Side-chain recognition in a nanobody designed against SpoVG

The target was the putative septation protein SpoVG.

Target sequence: MDITDIRIKKVESKNSGSKLLAYVAVTFDNCLVLHNIRVIKGQKGVFIAMPNRRTRVGEYKDIVHPISQDFRKTLQTSIFKEYVRENPADLELELDF

Starting nanobody, numbered sequentially along the chain: QVQLQESGGGLVQPGGSLRLSCAASGSISSDTFLGWYRQDPGKGRELVALIISEEYIYYAGSVKGRFTISRDNAKNTVYLEMSSLKPEDTAVYYCNALVIDPSGLVTSFWGQGTQVTVSS

Computed backbone of the complex, before any changes:
């Protein structure tokens, strides 16, 4: 299963605190798009969040996620590489990464 | 979890060359994002060069064609070959590692910095 396209839509926000940096769409094998992946700045750093939904008890559960650790790492690394390629200035900040 | 040590800075004349080295120890892999930043006093850090893999290398416009980033995975070392140095390249140069852990958190590790001074 190959990643064949990554689209980044940066979110411009002036709010402080934990914040959404971008929406991501990933295309697999030129045939399947996964929307609503997010790049999020949390208190401990930046992370990639899979699409999720809120459960009846108020928890958030991923609706799609990688099941192998190797593919999870490949997916996360590929997304972050593309984010950095399009937004190198974000690495110049004192820097939340 | 990751420790970085820069070396190779110094005083050099305009037009000169320097090679910076950054030795990394701890939990790094071939997928670790390694880069060089520089900072003048009182200013923010500027990304100079970034290497993720042999296929993905970024250079700031101000250094493109003059600087070359490379890595030796066997030695866990990243290099910055600097040539045609200009007074505006004067800065403290920092090595940086971005590590993505198994939970997906991106964590940044910094070296202590090495001074580069380009002056007549």
């Amino acid at each position: 299963m190959d990643i064949t396209d990554i689209r980044i839509k940066k979110v411009e926000s002036k709010n402080s605190g934990s914040k959404l940096l971008a929406y991501v769409a990933v295309t697999f094998d030129n045939c399947l798009v996964l929307h609503n992946i997010r790049v999020i700045k949390g208190q401990k750093g930046v992370f990639i969040a899979m699409p999720n939904r809120r459960t009846r008890v108020g928890e958030y559960k991923d609706i799609v996620h990688p099941i192998s650790q190797d593919f999870r790492k490949t997916l996360q690394t590929s997304i972050f590489k593309e984010y950095v390629r399009e937004n190198p200035a974000d690495l110049e900040l004192e820097l939340d990464f | 979890q990751v420790q970085l040590q820069e070396s190779g800075g110094g005083l050099v004349q305009p037009g000169g060359s320097l090679r910076l080295s950054c030795a990394a120890s701890g939990s790094i892999s071939s997928d670790t994002f390694l880069g060089w930043y520089r900072q003048d006093p009182g200013k923010g850090r500027e990304l100079v060069a970034l290497i993720i893999s042999e296929e993905y290398i970024y250079y700031a416009g101000s250094v493109k064609g003059r600087f070359t980033i490379s890595r030796d995975n066997a030695k866990n070392t990243v290099y910055l070959e600097m040539s045609s140095l200009k007074p505006e390249d004067t800065a403290v140069y920092y090595c940086n590692a971005l590590v993505i852990d198994p939970s997906g958190l991106v964590t940044s590790f910094w070296g202590q910095g090495t001074q580069v001074t380009v002056s007549s």

All structures and binding outcomes described here were predicted by computer, and none was measured.

After L98F+L105Y, both in the nanobody's CDR3, the predicted affinity was lower than that of the starting design. Leu98 had rested against the target's Phe80 and Leu91, and Leu105 against its loop residues Lys44 and Gly45. With rings at both positions, the nanobody could not be placed with confidence, so neither mutation could be singled out. The starting design remained the running best.

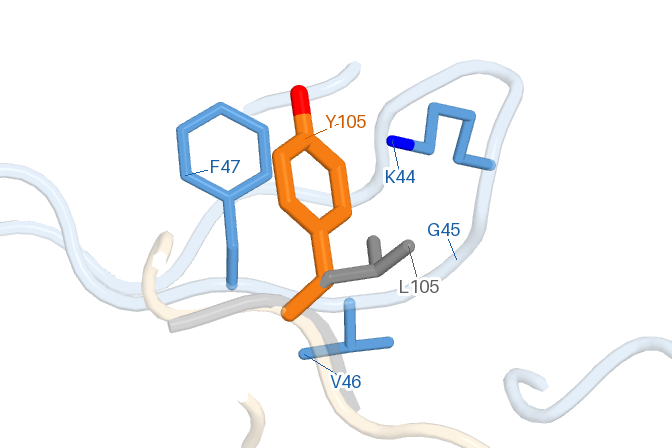
L105Y beside target Lys44, Gly45, Val46 and Phe47, with the old side chain in gray, the new one in orange and the target's residues in blue. Throughout, dashed lines are the polar contacts of just the one model drawn; the description keeps to bonds found in a majority of the models.

As a result of I52V+T107L, predicted affinity increased. In CDR2, Val52 kept the contact that isoleucine had made with target Lys81, while CDR3 position 107 had no lasting contact as threonine or leucine. Elsewhere, Asp31 of CDR1 came to lie against target Thr77. The gain may have reflected a small adjustment in fit, since the mutated positions showed no new interaction. This candidate became the running best.

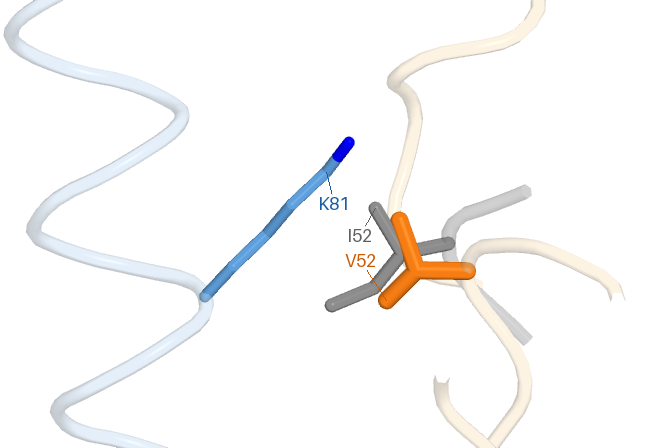
I52V beside target Lys81.

Under L98Q+P102R, modelled binding was much worse. Leu98 had covered target Phe80, whereas Pro102, further along CDR3, only grazed Gln69, Arg72 and Gln76. No dependable pose emerged. A polar amide against an aromatic surface and a positive charge near target Arg72 were both plausible liabilities.

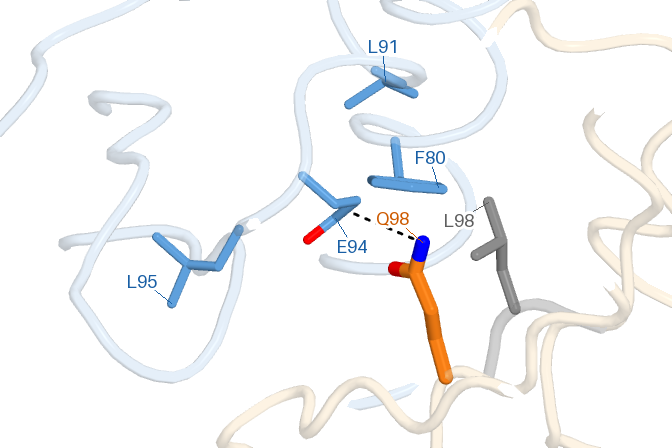
L98Q among target Phe80, Leu91, Glu94 and Leu95.

After the CDR3 mutations N96I+I100S+S108F, the predicted affinity was far lower. Asn96 had made no regular contact and Ser108 only brushed target Leu95, but Ile100 had lain against Gln76 and Phe80 on a target helix. Serine would cover little of that surface, which may have contributed, though the candidate's position was too uncertain to tell.

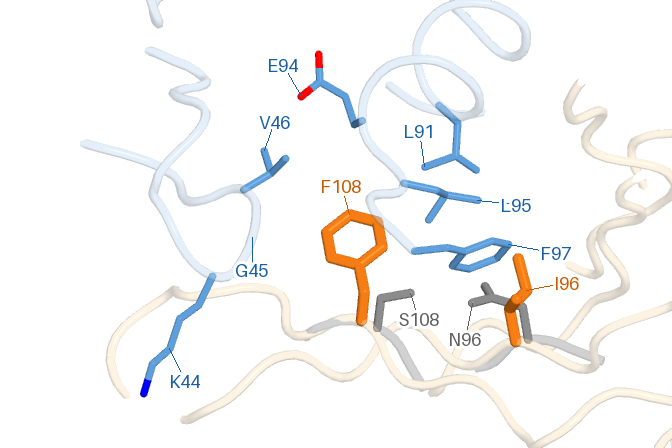
S108F and N96I near target Val46, Leu91, Leu95 and Phe97.

As a result of I28L+L98F+V106I, computed affinity decreased sharply. Ile28 in CDR1 had no sustained contact, and Leu98 touched target Phe80. Val106 formed a backbone-to-backbone hydrogen bond with target Val46 and leaned on that residue and Phe80. All three replacements stayed hydrophobic, yet no reliable complex resulted, and the contacts left the loss unexplained.

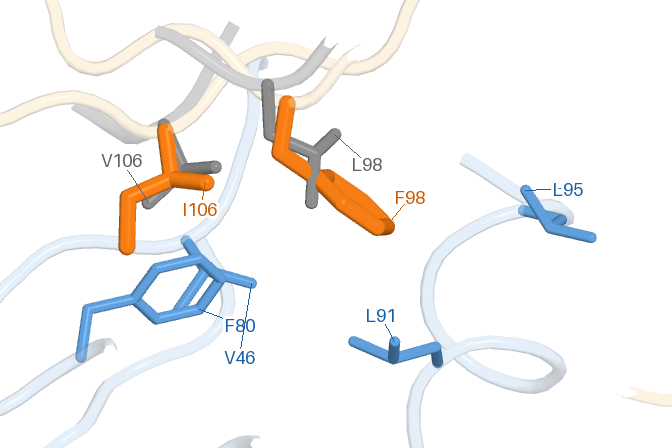
V106I and L98F among target Val46, Phe80, Leu91 and Leu95.

Under D31A+S108T, predicted binding was much worse. The nanobody's Asp31 had touched target Thr77 and formed a salt bridge with Lys81, while Ser108 scarcely reached Leu95. Alanine cannot pair with a charge, making the missing carboxylate a likely cause, although the pose was uncertain and Thr108 could have shared in the loss.

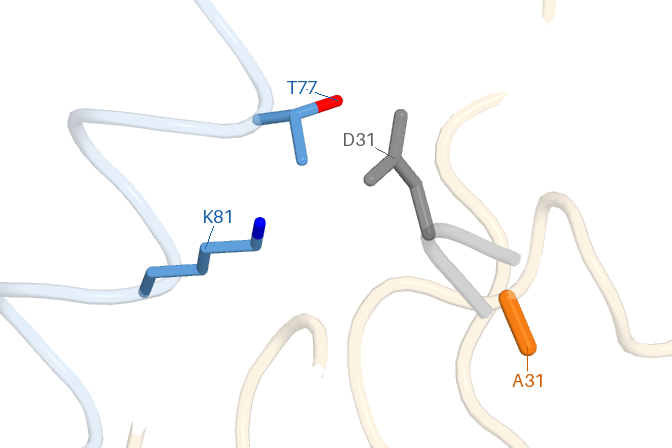
D31A near target Thr77 and Lys81, with the variant laid onto the earlier design's pose.

After I100V+L105M+S108I, the predicted affinity was about the same. Val100 preserved the contacts with target Gln76 and Phe80, Met105 added Phe47 to Lys44 and Gly45, and Ile108 settled against Leu95 and Phe97. The framework's Tyr37 gained a hydrogen bond to the target's Leu91 backbone, but nanobody Leu47 left Pro88 and Leu50 left Leu91. Gains and losses apparently balanced, and the running best was unchanged.

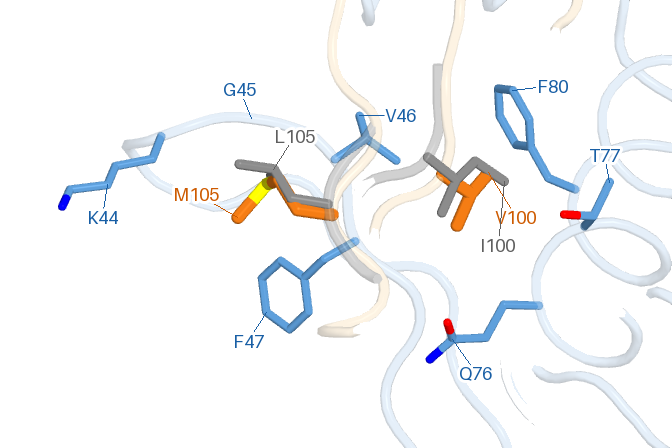
L105M and I100V with target Lys44, Gly45, Phe47, Gln76 and Phe80.

As a result of Y56F+I100F+V106I, predicted affinity increased. In CDR2, Tyr56 had lain on target Arg85, and Phe56 reached Lys81 and Val84 as well. Phe100 added Thr77 to Gln76 and Phe80, while Ile106 retained valine's backbone bond and packing partners. Broader nonpolar coverage of the target helix probably helped, though the credit could not be divided. All three mutations entered the running best.

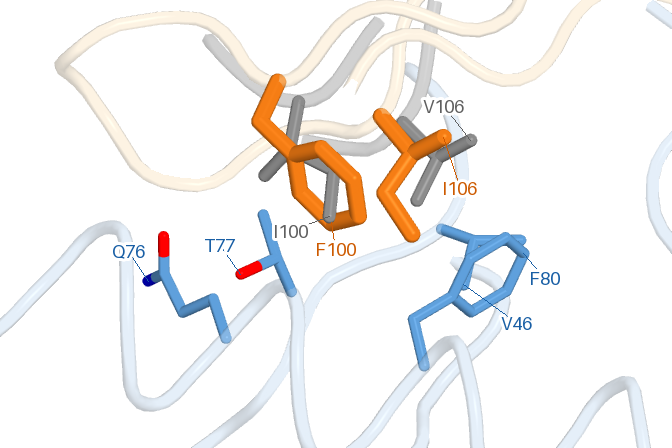
I100F and V106I against target Val46, Gln76, Thr77 and Phe80.

Under F100H+I106L, modelled binding was far worse. His100 hydrogen-bonded to target Gln76 and Thr77 and touched Lys73, but gave up Phe80. Leu106 kept the earlier contacts and added Gln76. Among other shifts, nanobody Asp31 left Thr77 and Leu47 lost its backbone hydrogen bond to target Glu92. The new polar bonds seemed a poor exchange for burying a ring against Phe80, although the leucine's share was unknown.

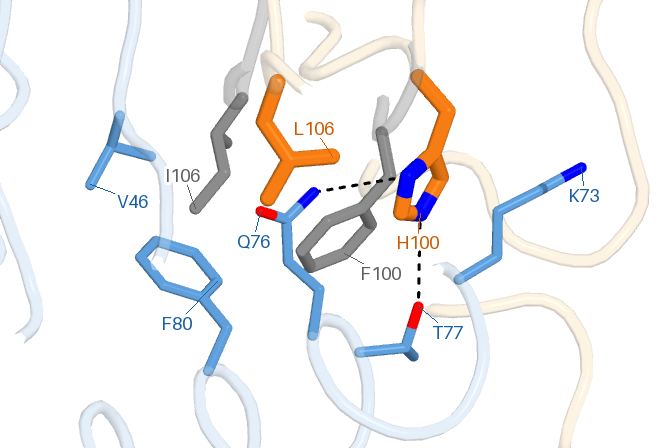
I106L and F100H with target Val46, Lys73, Gln76, Thr77 and Phe80.

After F33I alone, the predicted affinity was higher. This CDR1 position met target Phe80 and Lys81 with either side chain, so the differences lay around it. Nanobody Leu98 gained Leu91, Phe100 gained Lys81, and Gly104 made a backbone hydrogen bond to Gln76, while Leu47 and Phe56 shed some contacts. The smaller residue may have let CDR3 sit closer to the target. The mutation was carried forward.

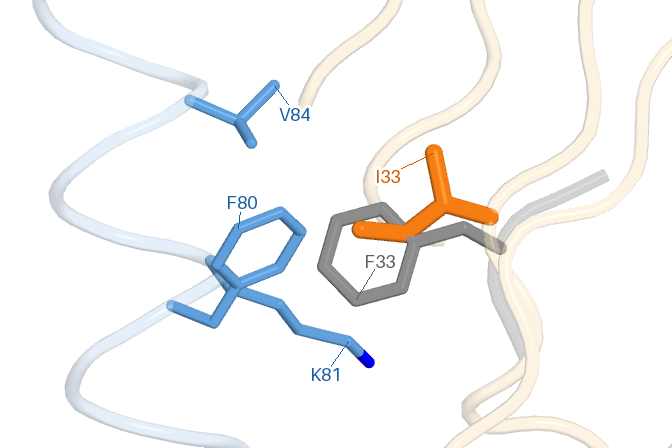
F33I beside target Phe80, Lys81 and Val84.

As a result of I33V+L98W+L107M, computed affinity decreased greatly. Val33 kept target Phe80 and Lys81, Trp98 added Val46 to leucine's Phe80, Leu91 and Leu95, and Met107 remained peripheral. However, nanobody Phe100 lost Lys81 and Ser108 lost Phe97, even as Asp31 found a salt bridge with Lys73. The bulky indole may have displaced its neighbors, but it was not tested alone.

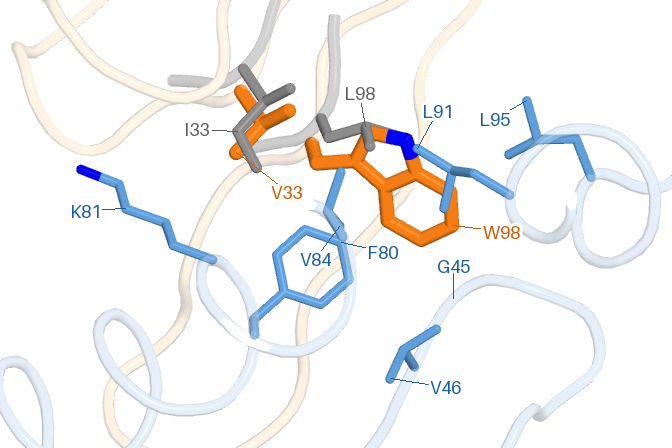
L98W and I33V among target Val46, Phe80, Lys81, Leu91 and Leu95.

Under V52Y+S53D+D101S, predicted binding was much worse. Tyr52 still lay on target Lys81, while Asp53 and Ser101 lost faint contacts with Arg85 and Gln76, respectively. Nanobody Asp31 left Thr77 and traded its salt bridge with Lys81 for one with Lys73, and Ile33 also parted from Lys81. A large ring at 52 may have crowded CDR1 away from this lysine.

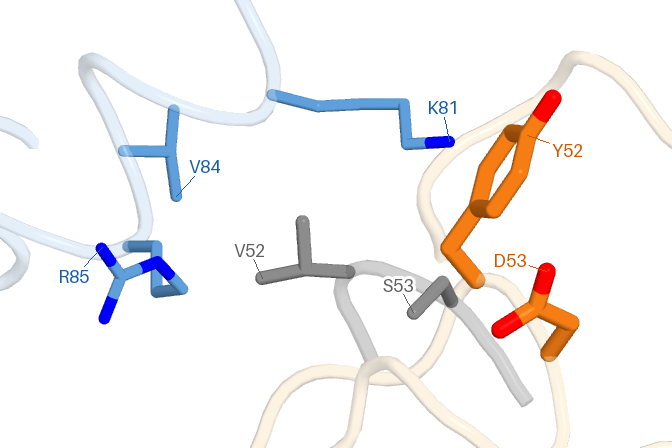
V52Y and S53D near target Lys81, Val84 and Arg85.

After D31F+I33P+D101Y, the predicted affinity was far lower. Phe31 kept neither the contact with target Thr77 nor the salt bridge with Lys81, and Pro33 held Phe80 but no longer Lys81. Tyr101 gained a backbone hydrogen bond to Gln76, while nanobody Leu98 slipped off Leu91. As with Ala31, the result suggested that the acid mattered, though again other mutations accompanied its removal.

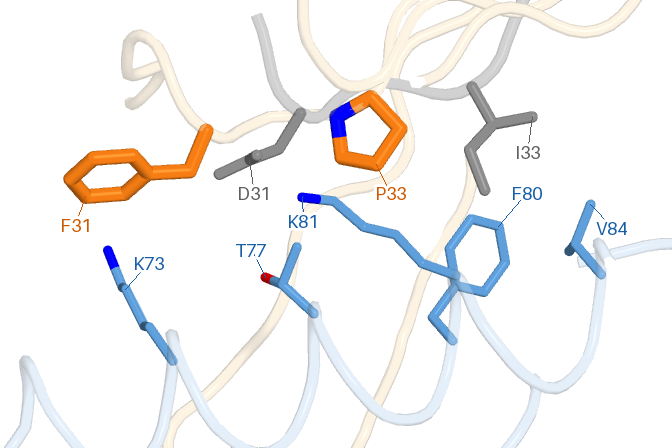
I33P and D31F near target Thr77, Phe80 and Lys81.

As a result of F100H+S108H, modelled affinity decreased steeply. Phe100 had spanned target Gln76, Thr77, Phe80 and Lys81, and Ser108 had touched Phe97. The candidate found no well-defined binding position. This second loss involving His100 supported the inference that the site favored a nonpolar side chain, without clearing His108.

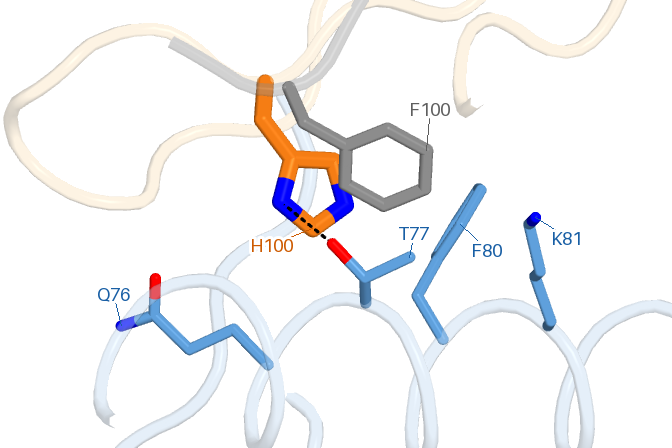
F100H beside target Gln76, Thr77, Phe80 and Lys81.

Under L98F+D101E, predicted binding was better. Phe98 retained target Phe80, Leu91 and Leu95 and extended to Phe97, whereas Glu101 lost aspartate's marginal contact with Gln76. Nanobody Tyr37 also reached Phe97, Val52 reached Val84 and Phe56 reached Pro88, although Leu47 released Glu92. The ring probably filled the hydrophobic patch more completely. L98F had appeared in two poorer candidates, so its effect may have depended on the accompanying mutations or the intervening changes. Both mutations joined the running best.

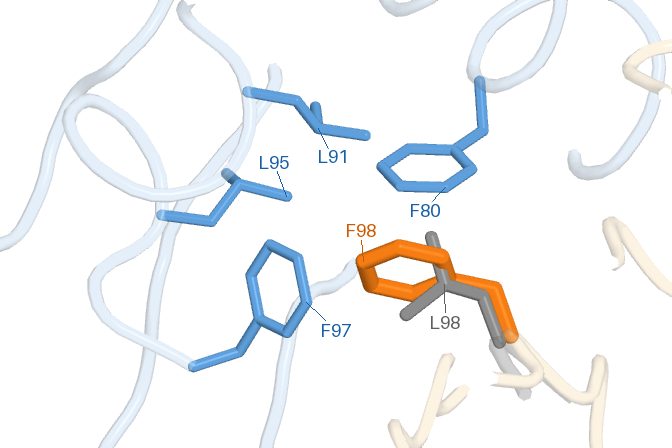
L98F among target Phe80, Leu91, Leu95 and Phe97.

After S53Q in CDR2, the predicted affinity was lower. Serine had only skimmed target Lys81 and Arg85, whereas glutamine lay against Lys81 and hydrogen-bonded to it. At the same time, nanobody Ile33 lost Lys81, Val52 lost Val84 and Tyr37 lost Phe97. The added bond apparently did not repay the disturbed packing.

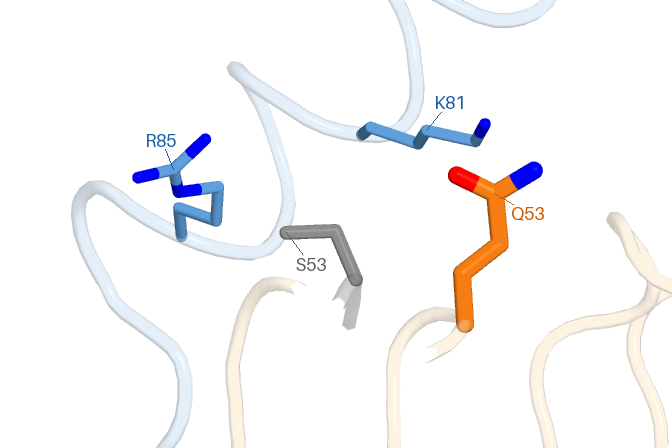
S53Q near target Lys81 and Arg85.

As a result of V52S+P102H, computed affinity decreased by a wide margin. Ser52 offered a hydrogen bond to target Lys81 in place of valine's packing on Lys81, Val84 and Arg85, and His102 lost proline's light touch on Gln69. The nanobody shifted on the target, and its Asp31 lost both Thr77 and the Lys81 salt bridge. Either lost nonpolar support or a CDR3 freed of its proline could have caused the move.

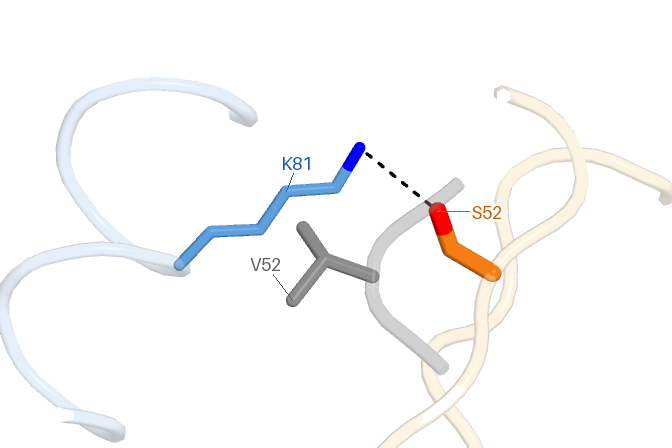
V52S beside target Lys81, with the old binder laid onto the new pose.

Under I106M, predicted binding was far worse. The backbone bond to target Val46 and the contact with Phe80 survived, but methionine stopped packing on Val46 and reached Leu93 instead. Nanobody Asp31, Tyr37 and Val52 also lost contacts. Since this mutation stood alone, it suggested that the site needed a particular shape, which a flexible, unbranched chain did not supply.

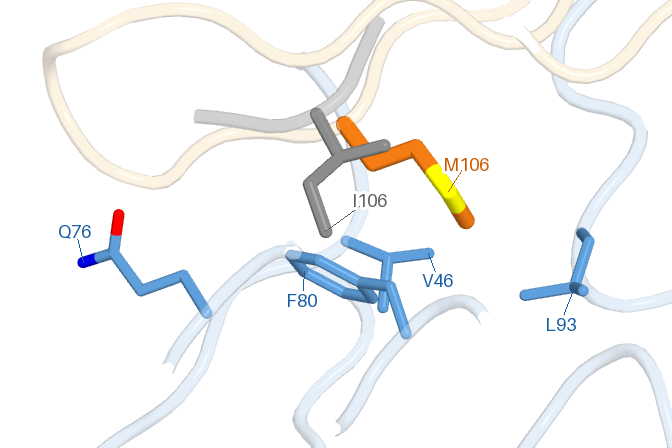
I106M among target Val46, Gln76, Phe80 and Leu93.

After P102T+I106N, the predicted affinity was much lower. Thr102 made only glancing contacts with target Gln69, Arg72, Lys73 and Gln76. Asn106 kept the backbone pairing and added a hydrogen bond to the target's Val46 backbone, but no longer packed on Val46 or Phe80. Nanobody Tyr37 and Asn96 both left Phe97. Hydrogen bonding again seemed an inadequate substitute for nonpolar contact, though the proline's removal may also have counted.

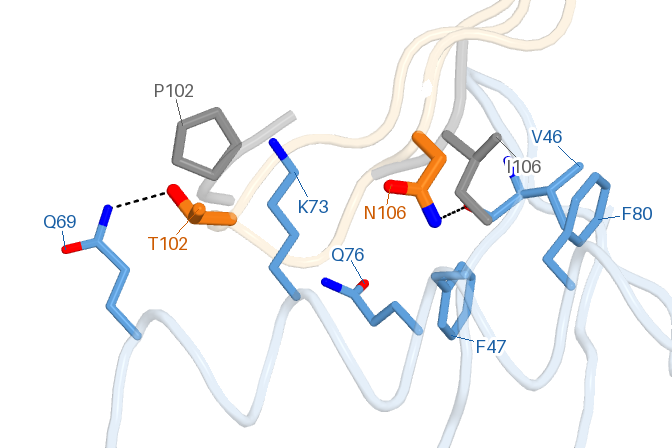
I106N and P102T with target Val46, Gln69, Lys73, Gln76 and Phe80.

The best design overall carried F33I+I52V+Y56F+L98F+I100F+D101E+V106I+T107L. Its predicted binding was far better than that of the starting nanobody, and its interface was modelled with confidence.

Final sequence: QVQLQESGGGLVQPGGSLRLSCAASGSISSDTILGWYRQDPGKGRELVALIVSEEFIYYAGSVKGRFTISRDNAKNTVYLEMSSLKPEDTAVYYCNAFVFEPSGLILSFWGQGTQVTVSS

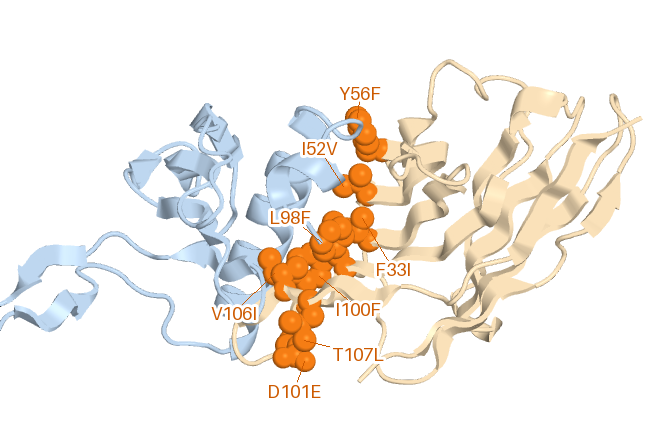
The whole final complex, with the target in pale blue, the binder in pale orange and the side chains that differ from the start as orange spheres.

The predictions favored a binder that surrounded the target's Phe80 with well-fitted hydrophobic side chains. In the best design these were Ile33, Phe98, Phe100 and Ile106. Phe98 also reached target Leu91, Leu95 and Phe97, the last shared with nanobody Tyr37, Asn96, Ser108 and Trp110. Position 106 paired its backbone with target Val46 and did best with a beta-branched, nonpolar side chain, while Leu105 covered the adjoining Lys44, Gly45 and Phe47. Along the target helix, the predictions favored an acid at nanobody position 31 to pair with Lys81, compact aliphatic residues at 33 and 52, a small residue at 53, and aromatic rings at 56 and 58 toward Arg85 and Pro88.

They disfavored methionine at 106 and glutamine at 53, each tested alone. With less certainty, because the mutations came in groups, they also disfavored removing Asp31 or Pro102, placing polar residues at 52, 98, 100 or 106, and introducing bulk such as Tyr52 or Trp98. New hydrogen bonds repeatedly failed to raise predicted affinity when they came at the expense of nonpolar packing.